A phenylalanine on a helix, with acidic residues nearby, marks the site that a nanobody addresses on a phosphopantetheine-binding protein from Actinomycetes.

Target: MDPRMAELLTPYLKFLNGRELAPDDSLRERGLDSMQSINVLFEIEDVFGVSLPDEDITDATFATGATLWTAVQAQLEREGVSS

Starting nanobody: EVQLLESGGGEVQPGGSLRLSCAASGFTISTAPMSWYRQAPGKQREWVSTIASNGRLIYAESVKGRFTISRDNAKNTLYLQMSSLRAEDTAVYYCAKLHRSSTNPGLLQLSWGQGTLVTVKP

Predicted complex (target, then binder):
């Protein structure tokens, strides 16, 4: 998981208590409110410069940092952005 | 001061239609992502739809094909056109503005309206 993904998620995770986010940690259990998922979507656009397709805007995609990173990485490849 | 005032809620039969309005003041609605959320009794408030500042329209899966978000920049007003309404759409609907938090800038926040009640009767 890209370190930038963990960094953008951390402010939304009130139960992380200064620990590093593990890729398979449940984001909801770490404090990501379901209302804030759309906020994270716009953070991703700011940080990575990609827009997730509508079919990826699901509870499954936002379940962990790893599932979210997989969707972002796939979109980076589709848009031809290599960084 | 940011203010959001929802209107247009009411009672409707299943399969019916309603159009919600959200009059915005204190900012220009085209400059921020604008959203509709809803809260059914005893449940969490849930995201319904967003119009991004660049005009991209995004919908929750449960409302795709039935709800349309739009805005009128001349009236500074956000809209939600609801059709094919179902009993599960009964909720208080909230208009929301997405903005960067002034006290915690690493975080995006929502500013809320007062809500407007939509009741779909069986």
């Amino acid at each position: 998981m890209d370190p930038r993904m963990a960094e953008l998620l951390t402010p939304y995770l009130k139960f992380l208590n200064g620990r590093e986010l593990a890729p398979d940690d449940s984001l909801r259990e770490r404090g990501l409110d379901s209302m804030q998922s759309i906020n994270v979507l716009f953070e991703i656009e700011d940080v990575f410069g990609v827009s997730l397709p509508d079919e990826d805007i699901t509870d499954a995609t936002f379940a962990t940092g790893a599932t979210l990173w997989t969707a972002v990485q796939a979109q980076l490849e589709r848009e031809g952005v290599s960084s | 001061e940011v203010q959001l005032l929802e209107s247009g809620g009411g009672e409707v039969q299943p399969g019916g239609s309603l159009r919600l309005s959200c009059a915005a003041s204190g900012f220009t609605i085209s400059t921020a992502p604008m959203s509709w959320y809803r809260q059914a009794p005893g449940k969490q408030r849930e995201w319904v739809s967003t119009i991004a500042s660049n005009g991209r329209l995004i919908y929750a899966e449960s409302v795709k094909g039935r709800f349309t978000i739009s805005r009128d920049n001349a009236k500074n007003t956000l809209y939600l056109q609801m059709s094919s309404l179902r009993a599960e759409d009964t909720a208080v609907y909230y208009c929301a503005k997405l903005h960067r938090s002034s006290t915690n800038p690493g975080l995006l926040q929502l500013s809320w309206g007062q809500g407007t009640l939509v009741t779909v009767k069986p």

Every structure and shift in binding described here is a computer prediction, not an observation. Residues are numbered sequentially along each chain, without an antibody scheme.

Initially, binder P33, T50, A52, L98 and L108 surround that phenylalanine, target F42. Framework residues cover target M35 and I38, while binder R56 and R100 form salt bridges. Each round changes the current lead, beginning with this nanobody.

Problem 1. What follows from Q to I at position 109, in CDR3?

Solution. Predicted binding is stronger, and this becomes the current lead. Both side chains only graze target N39, so the contacts leave the gain unexplained.

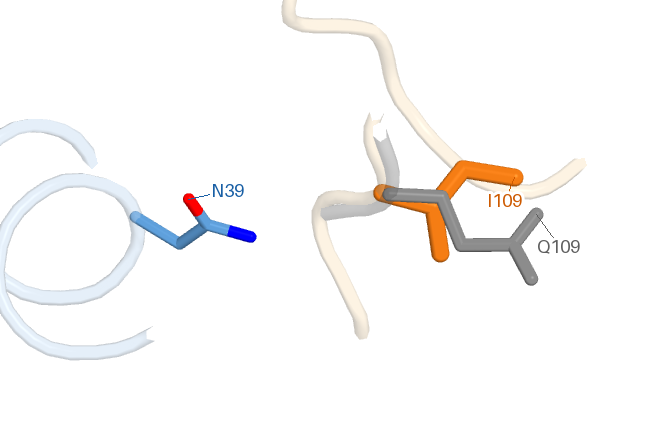
Q to I at position 109 beside target N39, with the old side chain gray, the new orange and target residues blue. These views use one predicted model apiece and draw its polar contacts as dashes; the text goes by what most predictions agree on, which may be fewer bonds.

Problem 2. What about S to G at position 30, L to T at 57, I to L at 58 and L to G at 107?

Solution. The variant is predicted to bind far worse, with no reliable pose. Glycine removes the side chain that binder L107 rests against target P11 and Y12, one possible cause among several.

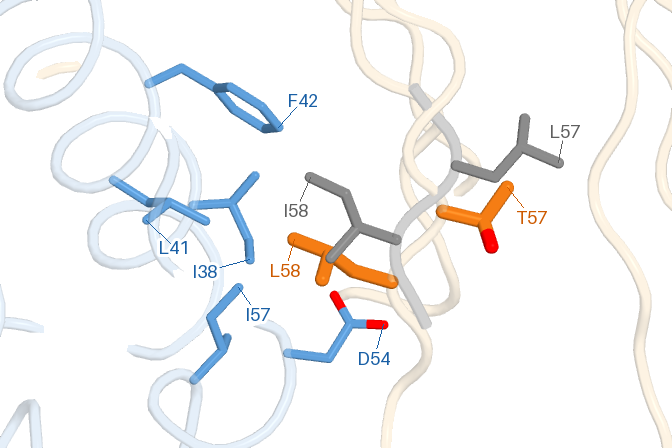
I to L at position 58 and L to T at 57, with target F42 and D54.

Problem 3. How does CDR3 take L to F at position 108 with I to Q at 109?

Solution. The modelled interaction gets much weaker, and its geometry is uncertain. Binder L108 lies against target N39, F42 and E43; a ring may fit poorly in these surroundings, but the earlier gain at 109 is also undone.

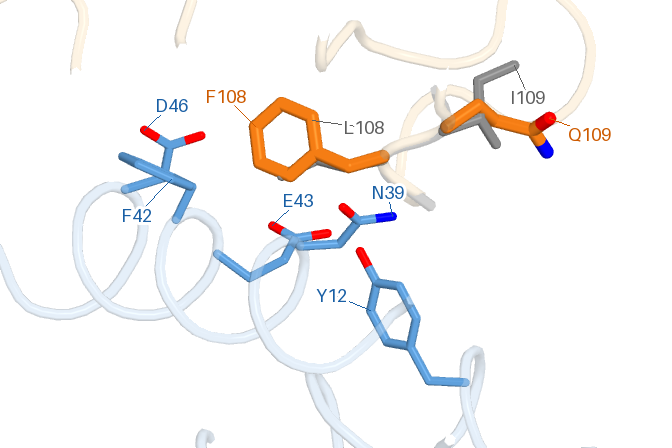
L to F at position 108 and I to Q at 109, with target N39 and F42.

Problem 4. What comes of A to F at position 52, L to F at 98, S to A at 102 and I to Y at 109?

Solution. The set is predicted to be strongly deleterious and yields no trustworthy placement. Binder A52 and L98 already touch target F42, so added rings might crowd it.

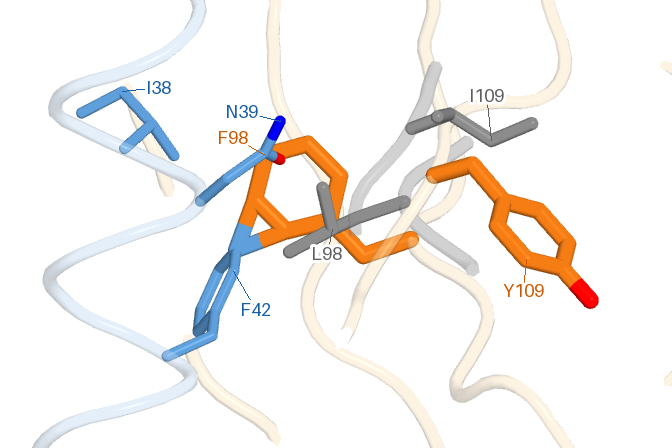
L to F at position 98 and I to Y at 109, with target N39 and F42.

Problem 5. How do L to R at position 57 and G to V at 106 fare?

Solution. Predicted binding is far weaker, with no settled pose. Both original residues merely skim the target, so contacts explain little; CDR3 may need glycine's backbone freedom.

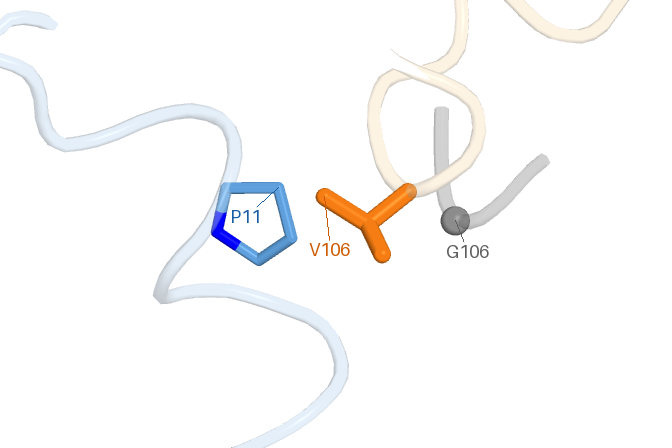
G to V at position 106, with target P11.

Problem 6. What results from A to K at position 52, I to W at 58, L to I at 98 and L to F at 108?

Solution. The modelled interaction gets stronger, and all four changes enter the current lead. In CDR2, K52 keeps contact with target F42 while adding a salt bridge to E45 and a hydrogen bond to S51. Binder W58 spreads over target L41, F42, D54 and I57, which isoleucine hardly reaches, and hydrogen-bonds to the L52 backbone.

In CDR3, I98 keeps target F42 but leaves N39, and F108 retains leucine's partners. Target D54 trades binder R56 for Y59 and K64. This round alone cannot apportion the credit.

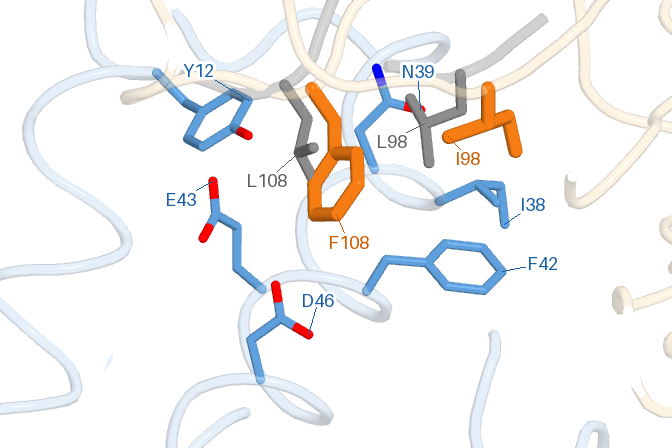
L to F at position 108 and L to I at 98, with target N39, F42 and E43.

Problem 7. What does I to R at position 98 do?

Solution. It is predicted to be very harmful. Arginine keeps target F42, reaches I38 and hydrogen-bonds to N39, but binder F108 loses its backbone bond to N39. Burying a charge among nonpolar residues probably adds to the cost.

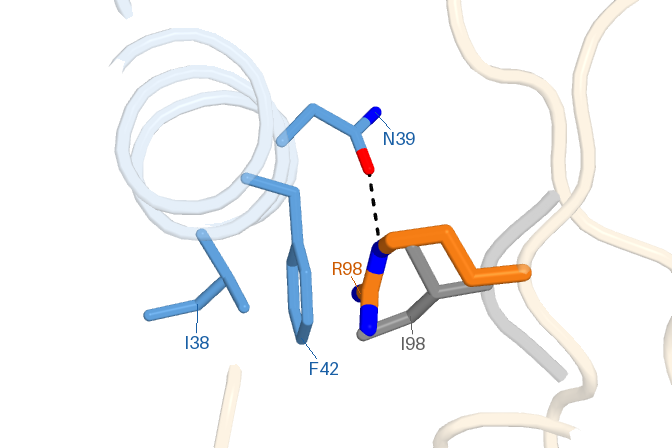
I to R at position 98, with target I38, N39 and F42.

Problem 8. What about K to A at position 52 with L to G at 107?

Solution. The pair is predicted to bind much worse and cannot be placed reliably. Removing side chains that meet target E45 and S51 in one place, and P11 and Y12 in another, plausibly loosens both loops.

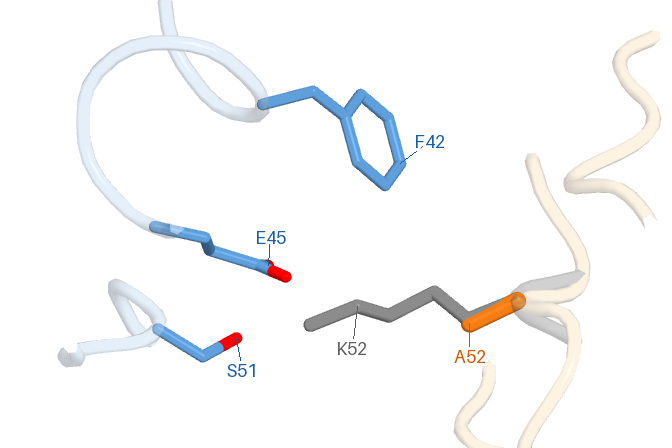
K to A at position 52, overlaid on the earlier pose, with target F42, E45 and S51.

Problem 9. What follows from P to W at position 33, K to Y at 52, W to L at 58 and I to T at 109?

Solution. Predicted binding is much weaker, and no convincing pose emerges. Binder P33, K52 and W58 all touch target F42, so the fit around that ring may be disrupted.

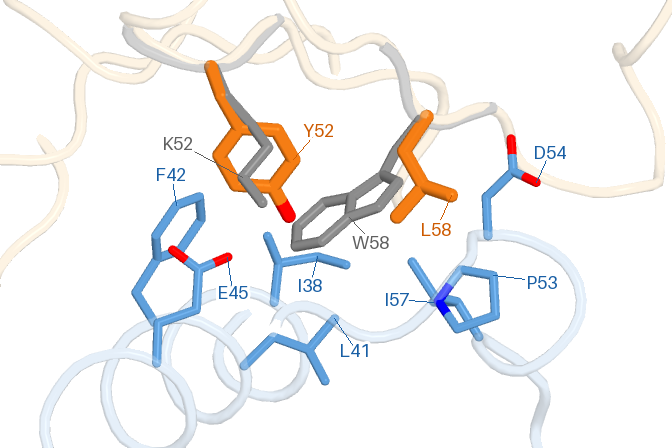
W to L at position 58 and K to Y at 52, overlaid on the earlier pose, with target F42, E45 and D54.

Problem 10. How does L to Q at position 110, in CDR3, fare?

Solution. The modelled interaction gets weaker. Leucine brushes target M35 and N39, whereas glutamine finds no lasting partner. Despite new packing elsewhere, salt bridges to target D54 and E43 disappear, which may explain the decline.

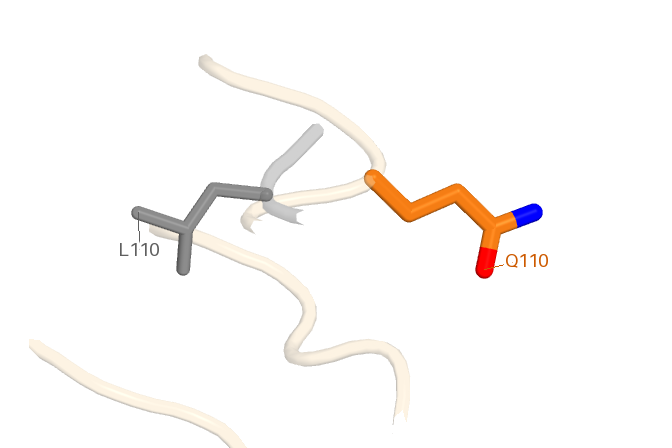
L to Q at position 110, with the old binder overlaid on the new pose.

Problem 11. What if I to Q at position 109 accompanies L to Q at 110?

Solution. The pair is predicted to be beneficial and joins the current lead. Binder Q110 now lies against target M35 and hydrogen-bonds to N39. Binder W47 gains a backbone bond to target S34, though Y37 and R45 loosen their hold on M35.

Only position 109 differs from the previous round, yet it still just grazes target N39. Its effect seems indirect, perhaps through loop shape, and dependent on its neighbours.

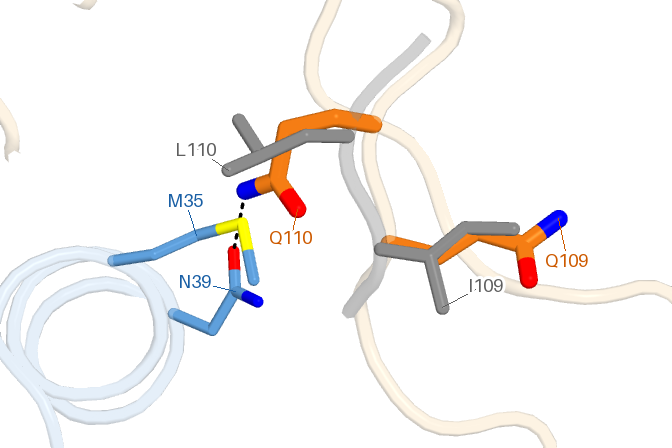
L to Q at position 110 and I to Q at 109, with target M35 and N39.

Problem 12. What does W to Y at position 58 do?

Solution. The variant is predicted to bind worse. Tyrosine preserves the bond to the target L52 backbone and most of the packing but misses F42, suggesting that tryptophan's breadth matters.

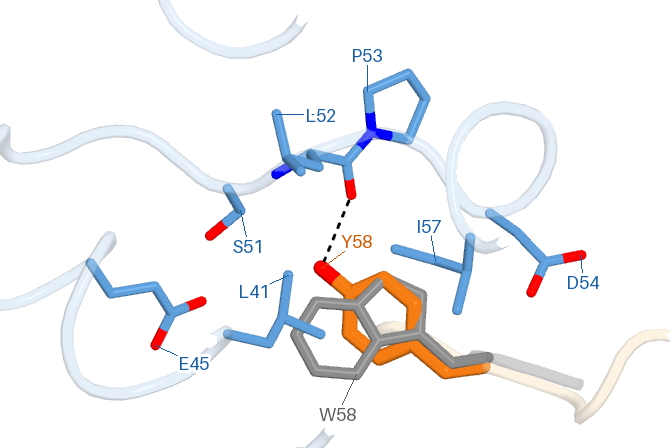
W to Y at position 58, with target L41, L52, D54 and I57.

Problem 13. What comes of F to R at position 108 with Q to T at 109?

Solution. Together they are predicted to be highly deleterious. Arginine gains a salt bridge to target D46, but the backbone bonds to Y12 and N39 vanish, and threonine makes no stable contact. The new charge pair apparently cannot replace that anchoring.

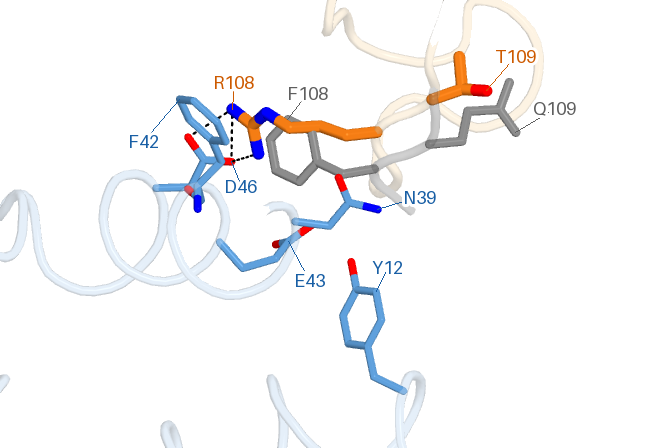
F to R at position 108 and Q to T at 109, with target Y12, N39 and D46.

Problem 14. What about T to R at position 50, L to I at 57, Y to F at 59 and L to F at 107?

Solution. The modelled interaction gets far weaker, leaving the pose unresolved. Binder T50 abuts target F42, where a long, charged arginine may not fit, though no change is tested alone.

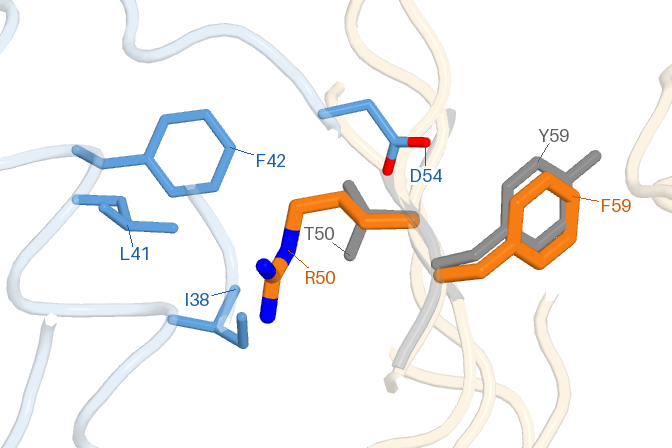
T to R at position 50 and Y to F at 59, overlaid on the earlier pose, with target F42 and D54.

Problem 15. What results from I to V at position 29, I to L at 98, F to L at 108 and Q to E at 109?

Solution. Predicted binding is far weaker. The changed positions keep their partners and so explain little, although binder W47 and E61 lose touch with target S34 and T58, respectively.

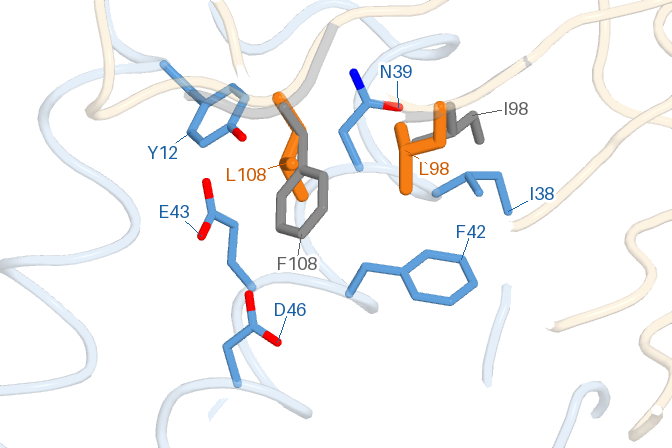
F to L at position 108 and I to L at 98, with target N39 and F42.

Problem 16. How do W to I at position 58 and F to L at 108 fare?

Solution. They are predicted to be very harmful. Of tryptophan's partners, isoleucine retains only target I57, and neighbouring hydrogen bonds to S51 and D54 disappear. A looser CDR2 probably contributes.

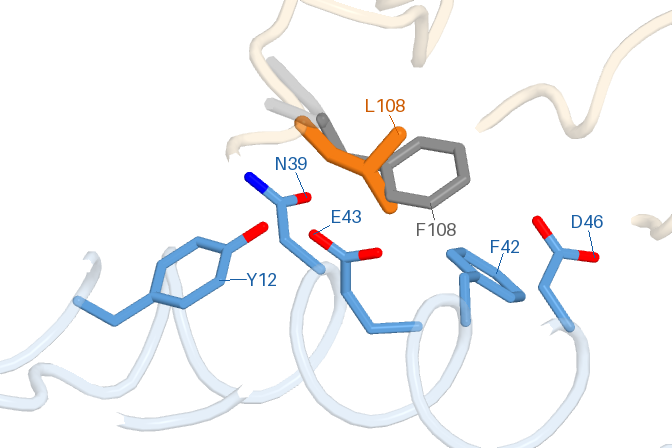
F to L at position 108, with target N39, F42 and E43.

Problem 17. What does F to L at position 108 do alone?

Solution. The variant is predicted to bind far worse. Leucine keeps the backbone bonds but here loses target F42, and framework contacts shift. Since leucine reaches F42 in other variants, and phenylalanine features in the predicted loss of round 3, the ring's advantage likely depends on its surroundings.

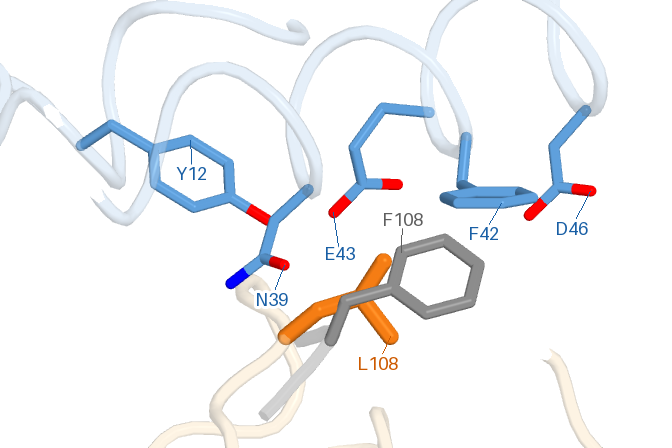
F to L at position 108, with target Y12, N39 and F42.

Problem 18. What follows from K to A at position 52, W to I at 58, F to I at 108 and Q to I at 110?

Solution. The modelled interaction gets much weaker, with no dependable pose. The binder gives up both rings against target F42 and polar partners for E45 and N39, probably a cumulative loss.

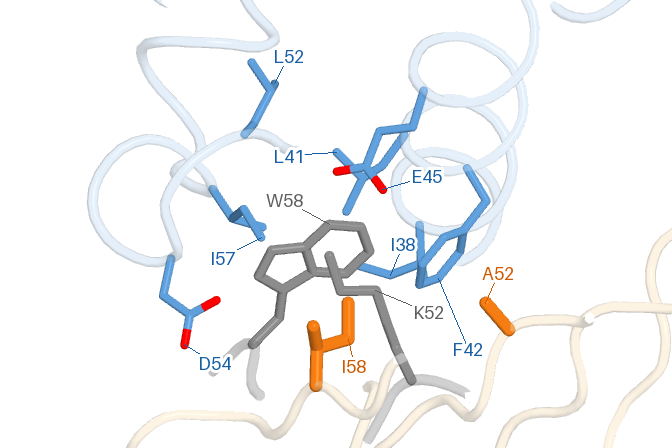
W to I at position 58 and K to A at 52, with target F42, E45 and D54.

The best design comes from round 11 and is predicted to bind far better than the start. It carries A to K at position 52, I to W at 58, L to I at 98, L to F at 108 and L to Q at 110.

Final nanobody: EVQLLESGGGEVQPGGSLRLSCAASGFTISTAPMSWYRQAPGKQREWVSTIKSNGRLWYAESVKGRFTISRDNAKNTLYLQMSSLRAEDTAVYYCAKIHRSSTNPGLFQQSWGQGTLVTVKP

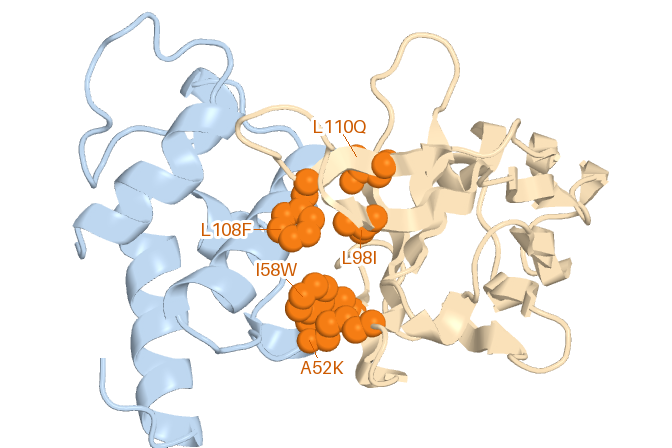
The final complex, target pale blue and binder pale orange, with side chains that differ from the start as orange spheres.

The predictions favor enclosing target F42 with aromatic binder W58 and F108 alongside compact P33, T50 and I98. Around this core, the favored design sets positive K52 and R100 against target E45, E43 and D46, rests L107 on target P11 and Y12, and bonds the backbone at 108 to target Y12 and N39. Framework aromatics cover target M35 and I38, and glutamine at binder position 110 is favored when paired with Q109.

The predictions disfavor arginine at 98 and smaller side chains at 58 or 108 in this setting. Less certainly, because the changes come in groups, they also discourage arginine at 50 or 108, aromatics at 52 and glycine at 107.